# Nanobody substitutions against phosphocarrier protein HPr

The target is phosphocarrier protein HPr from the Terrabacteria group.

Target sequence: MINRTAVVASKSGLHARPAALFVKAAAESAVPVMISVDGKAPVAAASMLQVMTLGVKQGDTVVLSAEDGAETSLDALVELLETDLDA

Starting nanobody, numbered sequentially along the chain: EVQLLESGGGEVQPGGSLRLSCAASGFTSITLRSSWYRQAPGKQREWVSTIYANGRISYAESVKGRFTISRDNAKNTLYLQMSSLRAEDTAVYYCAKRVIDESGDDFSILEYWGQGTLVTVKP

Co-folded model of the target and the binder:
């Protein structure tokens, strides 16, 4: 199990368009990716409903986790999270 | 659509400096990262440096301390300041941008490349 952290850059947080783009990218990952915030239980990163329910806002730190070997997939998702997709 | 045009190449003496520029035009997509690559004659293209959307920067070990990547978002221009140049830095230098491309309700991640600018470090 590996983890990555990301500081969410999008002005909308993980809602609406930024969430849709992140969820699409997570769904295209070869392995399941989990996301959590502020110590809450991890949810499926590929679920639009679960991601939006987390209530992630701009500036929040999230934790991505996946099985060993998914480093490239997690790094790509961190890059998306740390880009302001509302720009 | 996005077009990338490198400039600033030329001939320079060992130990000299050059500043490369990469002008982006037609750009409407969100940029994830901007990078410089180089290709010496008869060799594979190699990564030089990247600047990410969040401002994080990384360099290949062979150029660390000698090259500085930067950008001017207002001018849509990427720069590579090269100093302490050596013969092994002779190459065609390319800029690349990785962007989010949107068409209707769909998204994709695309990478665009410039045509390159030649840097020659004279003996």
């Amino acid at each position: 199990m590996i983890n990555r952290t990301a500081v969410v850059a999008s002005k909308s947080g993980l809602h609406a368009r930024p969430a849709a783009l992140f969820v699409k990218a997570a769904a295209e990952s070869a392995v399941p990716v989990m996301i959590s915030v502020d110590g809450k239980a991890p949810v499926a990163a590929a679920s639009m409903l679960q991601v939006m329910t987390l209530g992630v806002k701009q500036g929040d730190t999230v934790v991505l986790s996946a099985e060993d070997g998914a480093e490239t997939s997690l790094d790509a998702l961190v890059e998306l999270l740390e880009t302001d997709l509302d720009a | 659509e996005v077009q990338l045009l490198e400039s600033g190449g030329g001939e320079v003496q060992p130990g000299g400096s050059l500043r490369l520029s990469c002008a982006a035009s037609g750009f409407t997509s969100i940029t994830l990262r901007s990078s410089w690559y180089r290709q010496a004659p008869g060799k594979q293209r190699e990564w030089v440096s990247t600047i990410y959307a969040n401002g994080r920067i990384s360099y290949a070990e062979s150029v660390k301390g000698r090259f500085t990547i930067s950008r001017d978002n207002a001018k849509n221009t990427l720069y590579l300041q090269m100093s302490s140049l050596r013969a092994e830095d002779t190459a065609v230098y390319y800029c690349a941008k990785r962007v989010i491309d949107e068409s209707g309700d769909d998204f994709s991640i695309l990478e665009y490349w410039g045509q390159g600018t030649l840097v020659t470090v004279k003996p």

All structures and effects on binding here are computed predictions, plausible but not measured.

## Phe107His

Phe107His, in the binder's CDR3, scores below the starting design. The phenylalanine lies against target Leu21 and Lys24 and makes a backbone hydrogen bond to that lysine. With histidine, the binder cannot be placed reliably on the target. A smaller, more polar ring probably makes a poorer partner for the leucine and the hydrocarbon stem of the lysine. The starting sequence remains the working design.

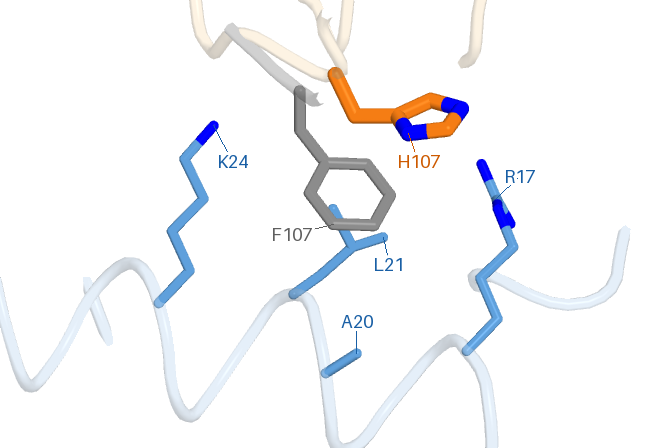
Phe107His near target Arg17, Ala20, Leu21 and Lys24, with the old side chain in gray, the new one in orange and target residues in blue. The close-ups each come from a single predicted structure, whose polar contacts are dashed; the text goes by what most predictions agree on, which may be fewer bonds.

## Ser29Lys

With Ser29Lys in CDR1, the variant scores about level with the working design. Neither serine nor lysine keeps up a contact with the target, which may be why the added length and positive charge make little difference. Serine stays.

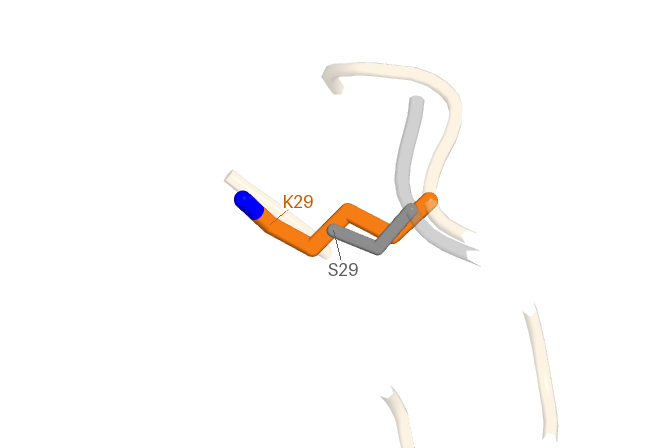
Ser29Lys, with no target residue near enough to be drawn.

## Ala53Tyr

The CDR2 variant Ala53Tyr is predicted to bind worse than the working design. Alanine rests against target Thr83, in the loop just past a helix, while the tyrosine variant has no dependable binding geometry. A spot that suits a methyl group may lack room for an aromatic ring, and the substitution is dropped.

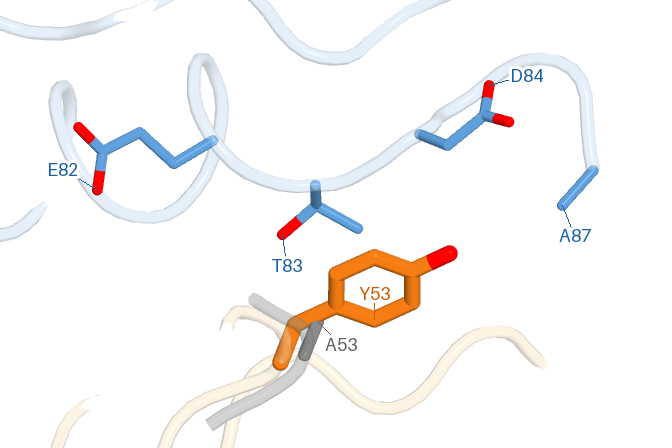
Ala53Tyr with target Glu82, Thr83, Asp84 and Ala87.

## Ile30Gln

Ile30Gln, in CDR1, scores below the working design and is set aside. Isoleucine makes a hydrophobic contact with target Leu85, near the end of the target chain. The modelled complex with glutamine is too uncertain to give contacts, but a polar amide is plausibly a poor substitute beside a leucine.

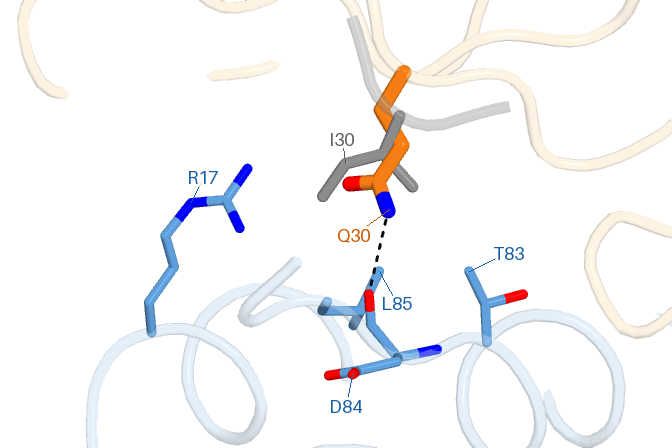
Ile30Gln with target Arg17, Thr83, Asp84 and Leu85.

## Leu32Asp

Predicted binding is far worse with the CDR1 substitution Leu32Asp. In the working design, the leucine nestles among target Glu79, Leu80 and Thr83; the variant has no trustworthy placement. Aspartate removes nonpolar surface and would bring a negative charge close to target Glu79, and either could be costly. Leucine is retained.

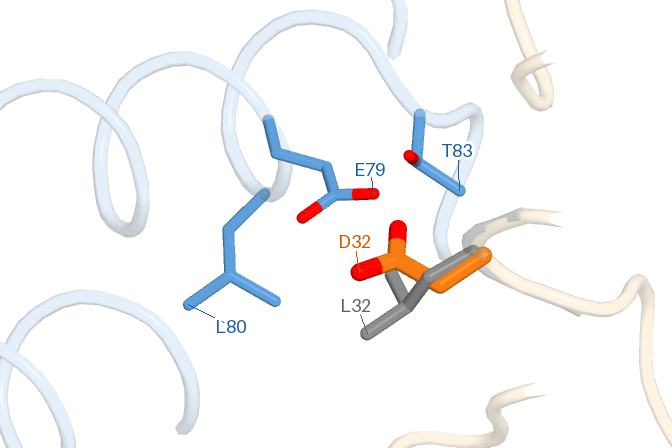
Leu32Asp, laid onto the earlier design's pose, with target Glu79, Leu80 and Thr83.

## Tyr52Val

The variant carrying Tyr52Val in CDR2 scores below the working design. Tyrosine leans against target Glu79, and with valine it is unclear how the proteins would meet. The short, branched side chain probably cannot reach the glutamate and has no polar group to offer it. The working design is unchanged.

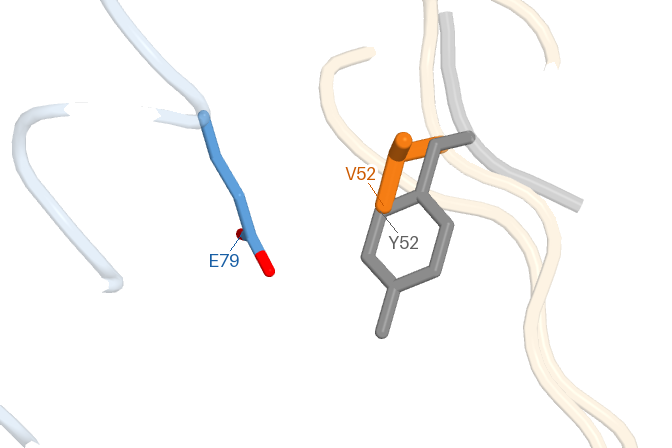
Tyr52Val beside target Glu79.

## Phe107Ile

Phe107Ile gives a variant predicted to bind worse, so phenylalanine stays in CDR3. Its contacts with target Leu21 and Lys24 give way to an uncertain arrangement. Isoleucine is hydrophobic and histidine is aromatic, yet both fall short, suggesting that this stretch of target helix favors a broad ring that is also nonpolar.

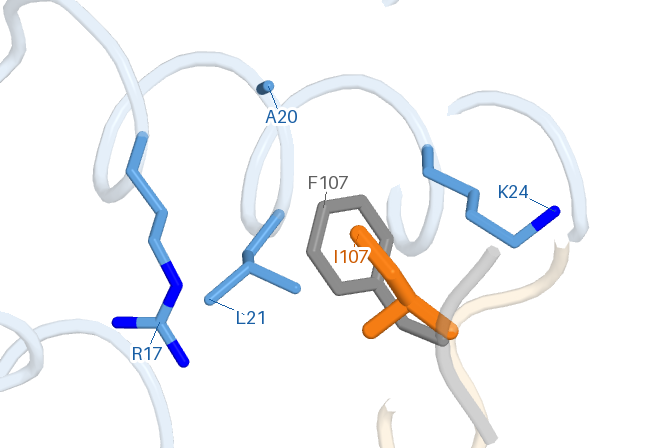
Phe107Ile with target Arg17, Ala20, Leu21 and Lys24.

## Thr31Ser

In CDR1, Thr31Ser scores below the working design and is not kept. Threonine only grazes target Thr83, and the serine variant yields no reliable complex. So faint a contact does not explain the result. The branched threonine might help shape the loop between binder Ile30 and Leu32.

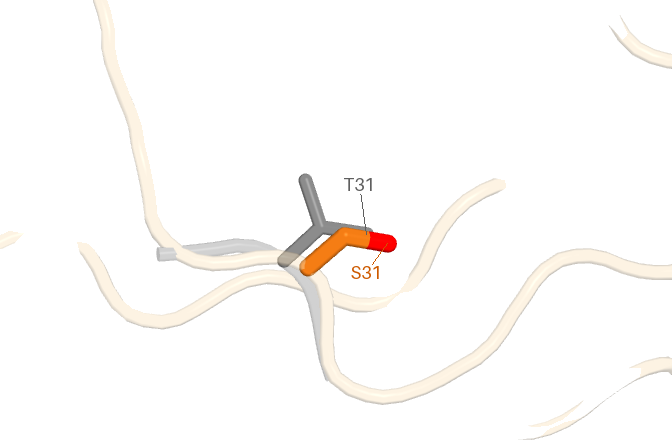
Thr31Ser, with no target residue within drawing range.

## Leu32Asn

Leu32Asn scores far below the working design and is discarded. The leucine's fit against target Glu79, Leu80 and Thr83 is again replaced by a poorly defined complex. Asparagine is close to aspartate in shape but neutral, so charge repulsion alone cannot account for both results. Loss of the leucine's hydrophobic bulk is the likelier common cause.

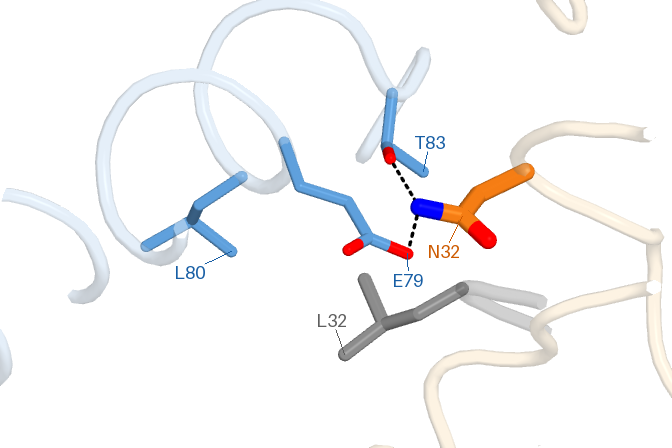
Leu32Asn with target Glu79, Leu80 and Thr83.

## Arg33Glu

The CDR1 charge reversal Arg33Glu is predicted to bind far worse than the working design. Arginine lies along target Glu79 and forms a salt bridge with it, whereas the variant finds no convincing position on the target. Glutamate would put like charges together where opposite ones had paired, which probably explains the drop. Arginine stays.

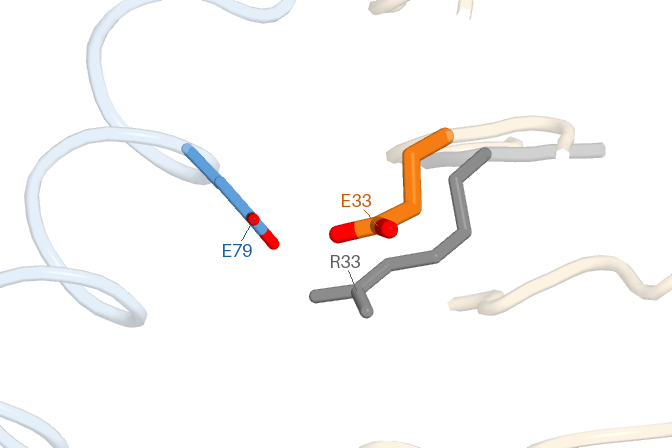
Arg33Glu beside target Glu79.

## Glu102Ile

Glu102Ile, in CDR3, scores far above the working design. Glutamate forms a salt bridge with target Arg17; isoleucine instead sits against both Arg17 and Leu21. Elsewhere, binder Ile100 gains a contact with target Leu85, while binder Leu32 loses its contact with target Leu80.

An exposed salt bridge often contributes little, because water competes for both charges. Covering the leucine and the arginine's nonpolar stem may be worth more, extending the hydrophobic patch made by binder Ile100 and Phe107. This variant becomes the working design.

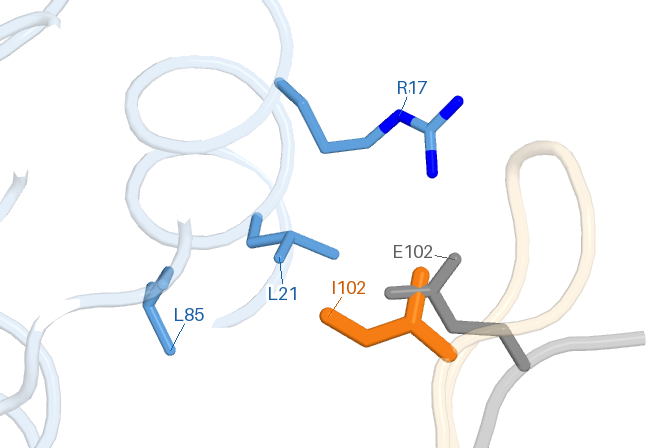
Glu102Ile with target Arg17, Leu21 and Leu85.

## Ile100Trp

Adding Ile100Trp in CDR3 puts the variant far below the new working design. Isoleucine contacts target Leu85 at this stage, and no clear binding mode emerges with tryptophan. The large, rigid indole may not fit among the target's nearby leucines, however hydrophobic it is. Isoleucine is retained.

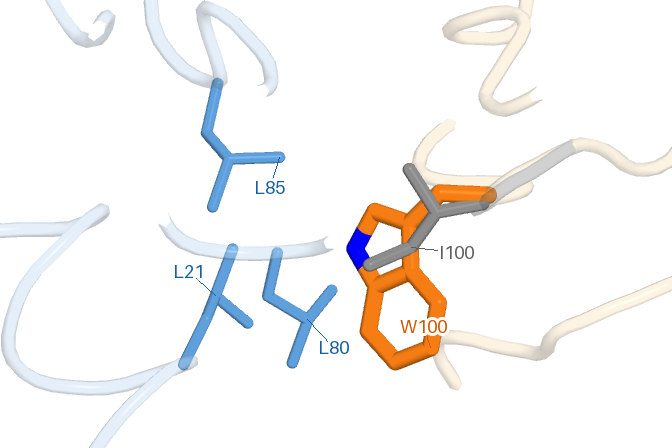
Ile100Trp, laid onto the earlier design's pose, with target Leu21, Leu80 and Leu85.

## Ile30Val

The CDR1 variant Ile30Val is predicted to bind worse and is not carried forward. In the working design, isoleucine reaches target Leu85 and Ala87. Valine, one carbon shorter, merely brushes target Thr83, Asp84 and Ala87. Taken with the glutamine result, this suggests that the position needs both reach and nonpolar character.

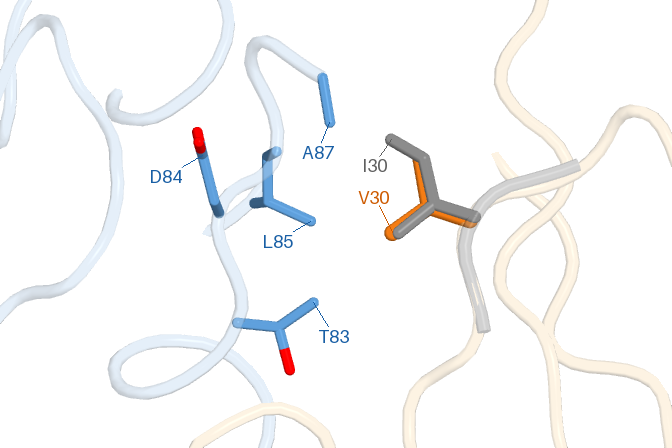
Ile30Val with target Thr83, Asp84, Leu85 and Ala87.

## Tyr52Arg

With Tyr52Arg in CDR2, the variant scores above the working design. Where tyrosine simply rests against target Glu79, arginine forms a salt bridge with it. A long, positive side chain seems to suit this acidic site, offering the reach and charge that valine lacks. The working design now carries Tyr52Arg along with Glu102Ile.

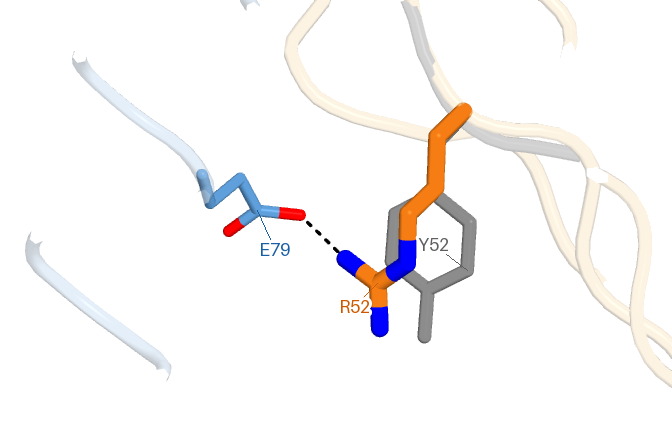
Tyr52Arg beside target Glu79.

## Arg98Lys

Arg98Lys, in CDR3, leaves predicted binding about unchanged. Arginine makes only glancing contact with target Glu79, while lysine forms a salt bridge with it. The new pairing brings no evident gain, perhaps because binder Arg33 and Arg52 already engage that glutamate. The working design keeps Arg98.

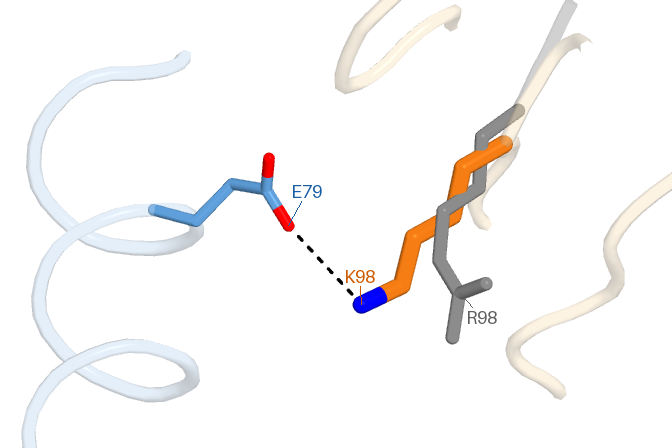
Arg98Lys beside target Glu79.

## Asn54His

The CDR2 substitution Asn54His scores below the working design. Asparagine and histidine both lie against target Glu82 and hydrogen bond to it, so the contacts do not account for the difference. The bulkier ring may be less comfortable in the binder's loop. Asparagine stays.

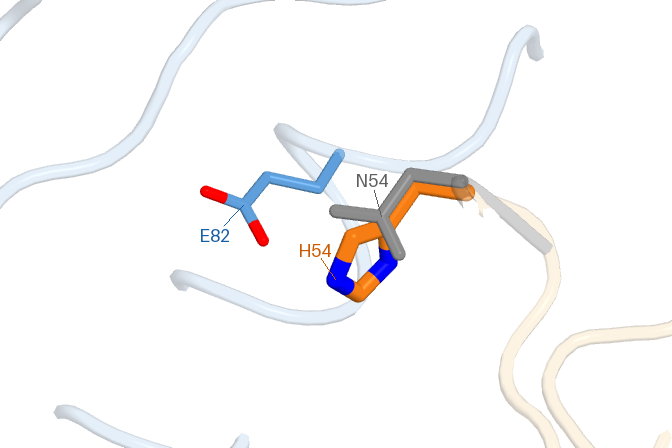
Asn54His beside target Glu82.

## The resulting design

The best design overall carries Tyr52Arg and Glu102Ile. It is predicted to bind far better than the starting nanobody, with moderate confidence in the modelled interface.

Final sequence: EVQLLESGGGEVQPGGSLRLSCAASGFTSITLRSSWYRQAPGKQREWVSTIRANGRISYAESVKGRFTISRDNAKNTLYLQMSSLRAEDTAVYYCAKRVIDISGDDFSILEYWGQGTLVTVKP

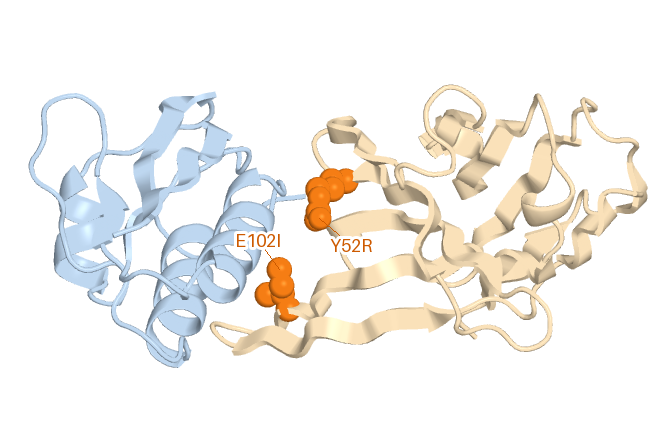
The whole final complex, with the target in pale blue, the binder in pale orange and the Tyr52Arg and Glu102Ile side chains as orange spheres.

## What HPr wants from a binder

Around target Glu79 and Glu82, the predictions favor positive charge. Binder Arg33 and Arg52 form salt bridges with Glu79, and binder Asn54 hydrogen bonds to Glu82. Binder Arg56 also pairs with Glu82 in the final model, though no variant tests it. A further salt bridge to Glu79 from binder position 98 adds nothing evident.

Along the target's final loop, the predictions favor aliphatic side chains of closely matched size. Binder Leu32 meets target Thr83 and the neighboring helix at Glu79, binder Ile30 and Ile100 meet target Leu85, and the small binder Ala53 fits beside Thr83.

On the target helix running through Arg17, Leu21, Lys24 and Ala25, the preference is for nonpolar cover from binder Ile102 and Phe107. The largest predicted gain comes here, from trading a salt bridge for hydrophobic contact. Polar contacts accompany this patch, both untested: binder Asp106 pairs with target Lys24, and the backbone of binder Gly104 hydrogen bonds to target Arg17.

In the binder, the predictions weigh most heavily against small polar residues at position 32, negative charge at 33 and a bulky ring at 100. They also disfavor a shorter or polar side chain at 30, serine at 31, valine at 52, tyrosine at 53, histidine at 54, and histidine or isoleucine in place of the phenyl ring at 107.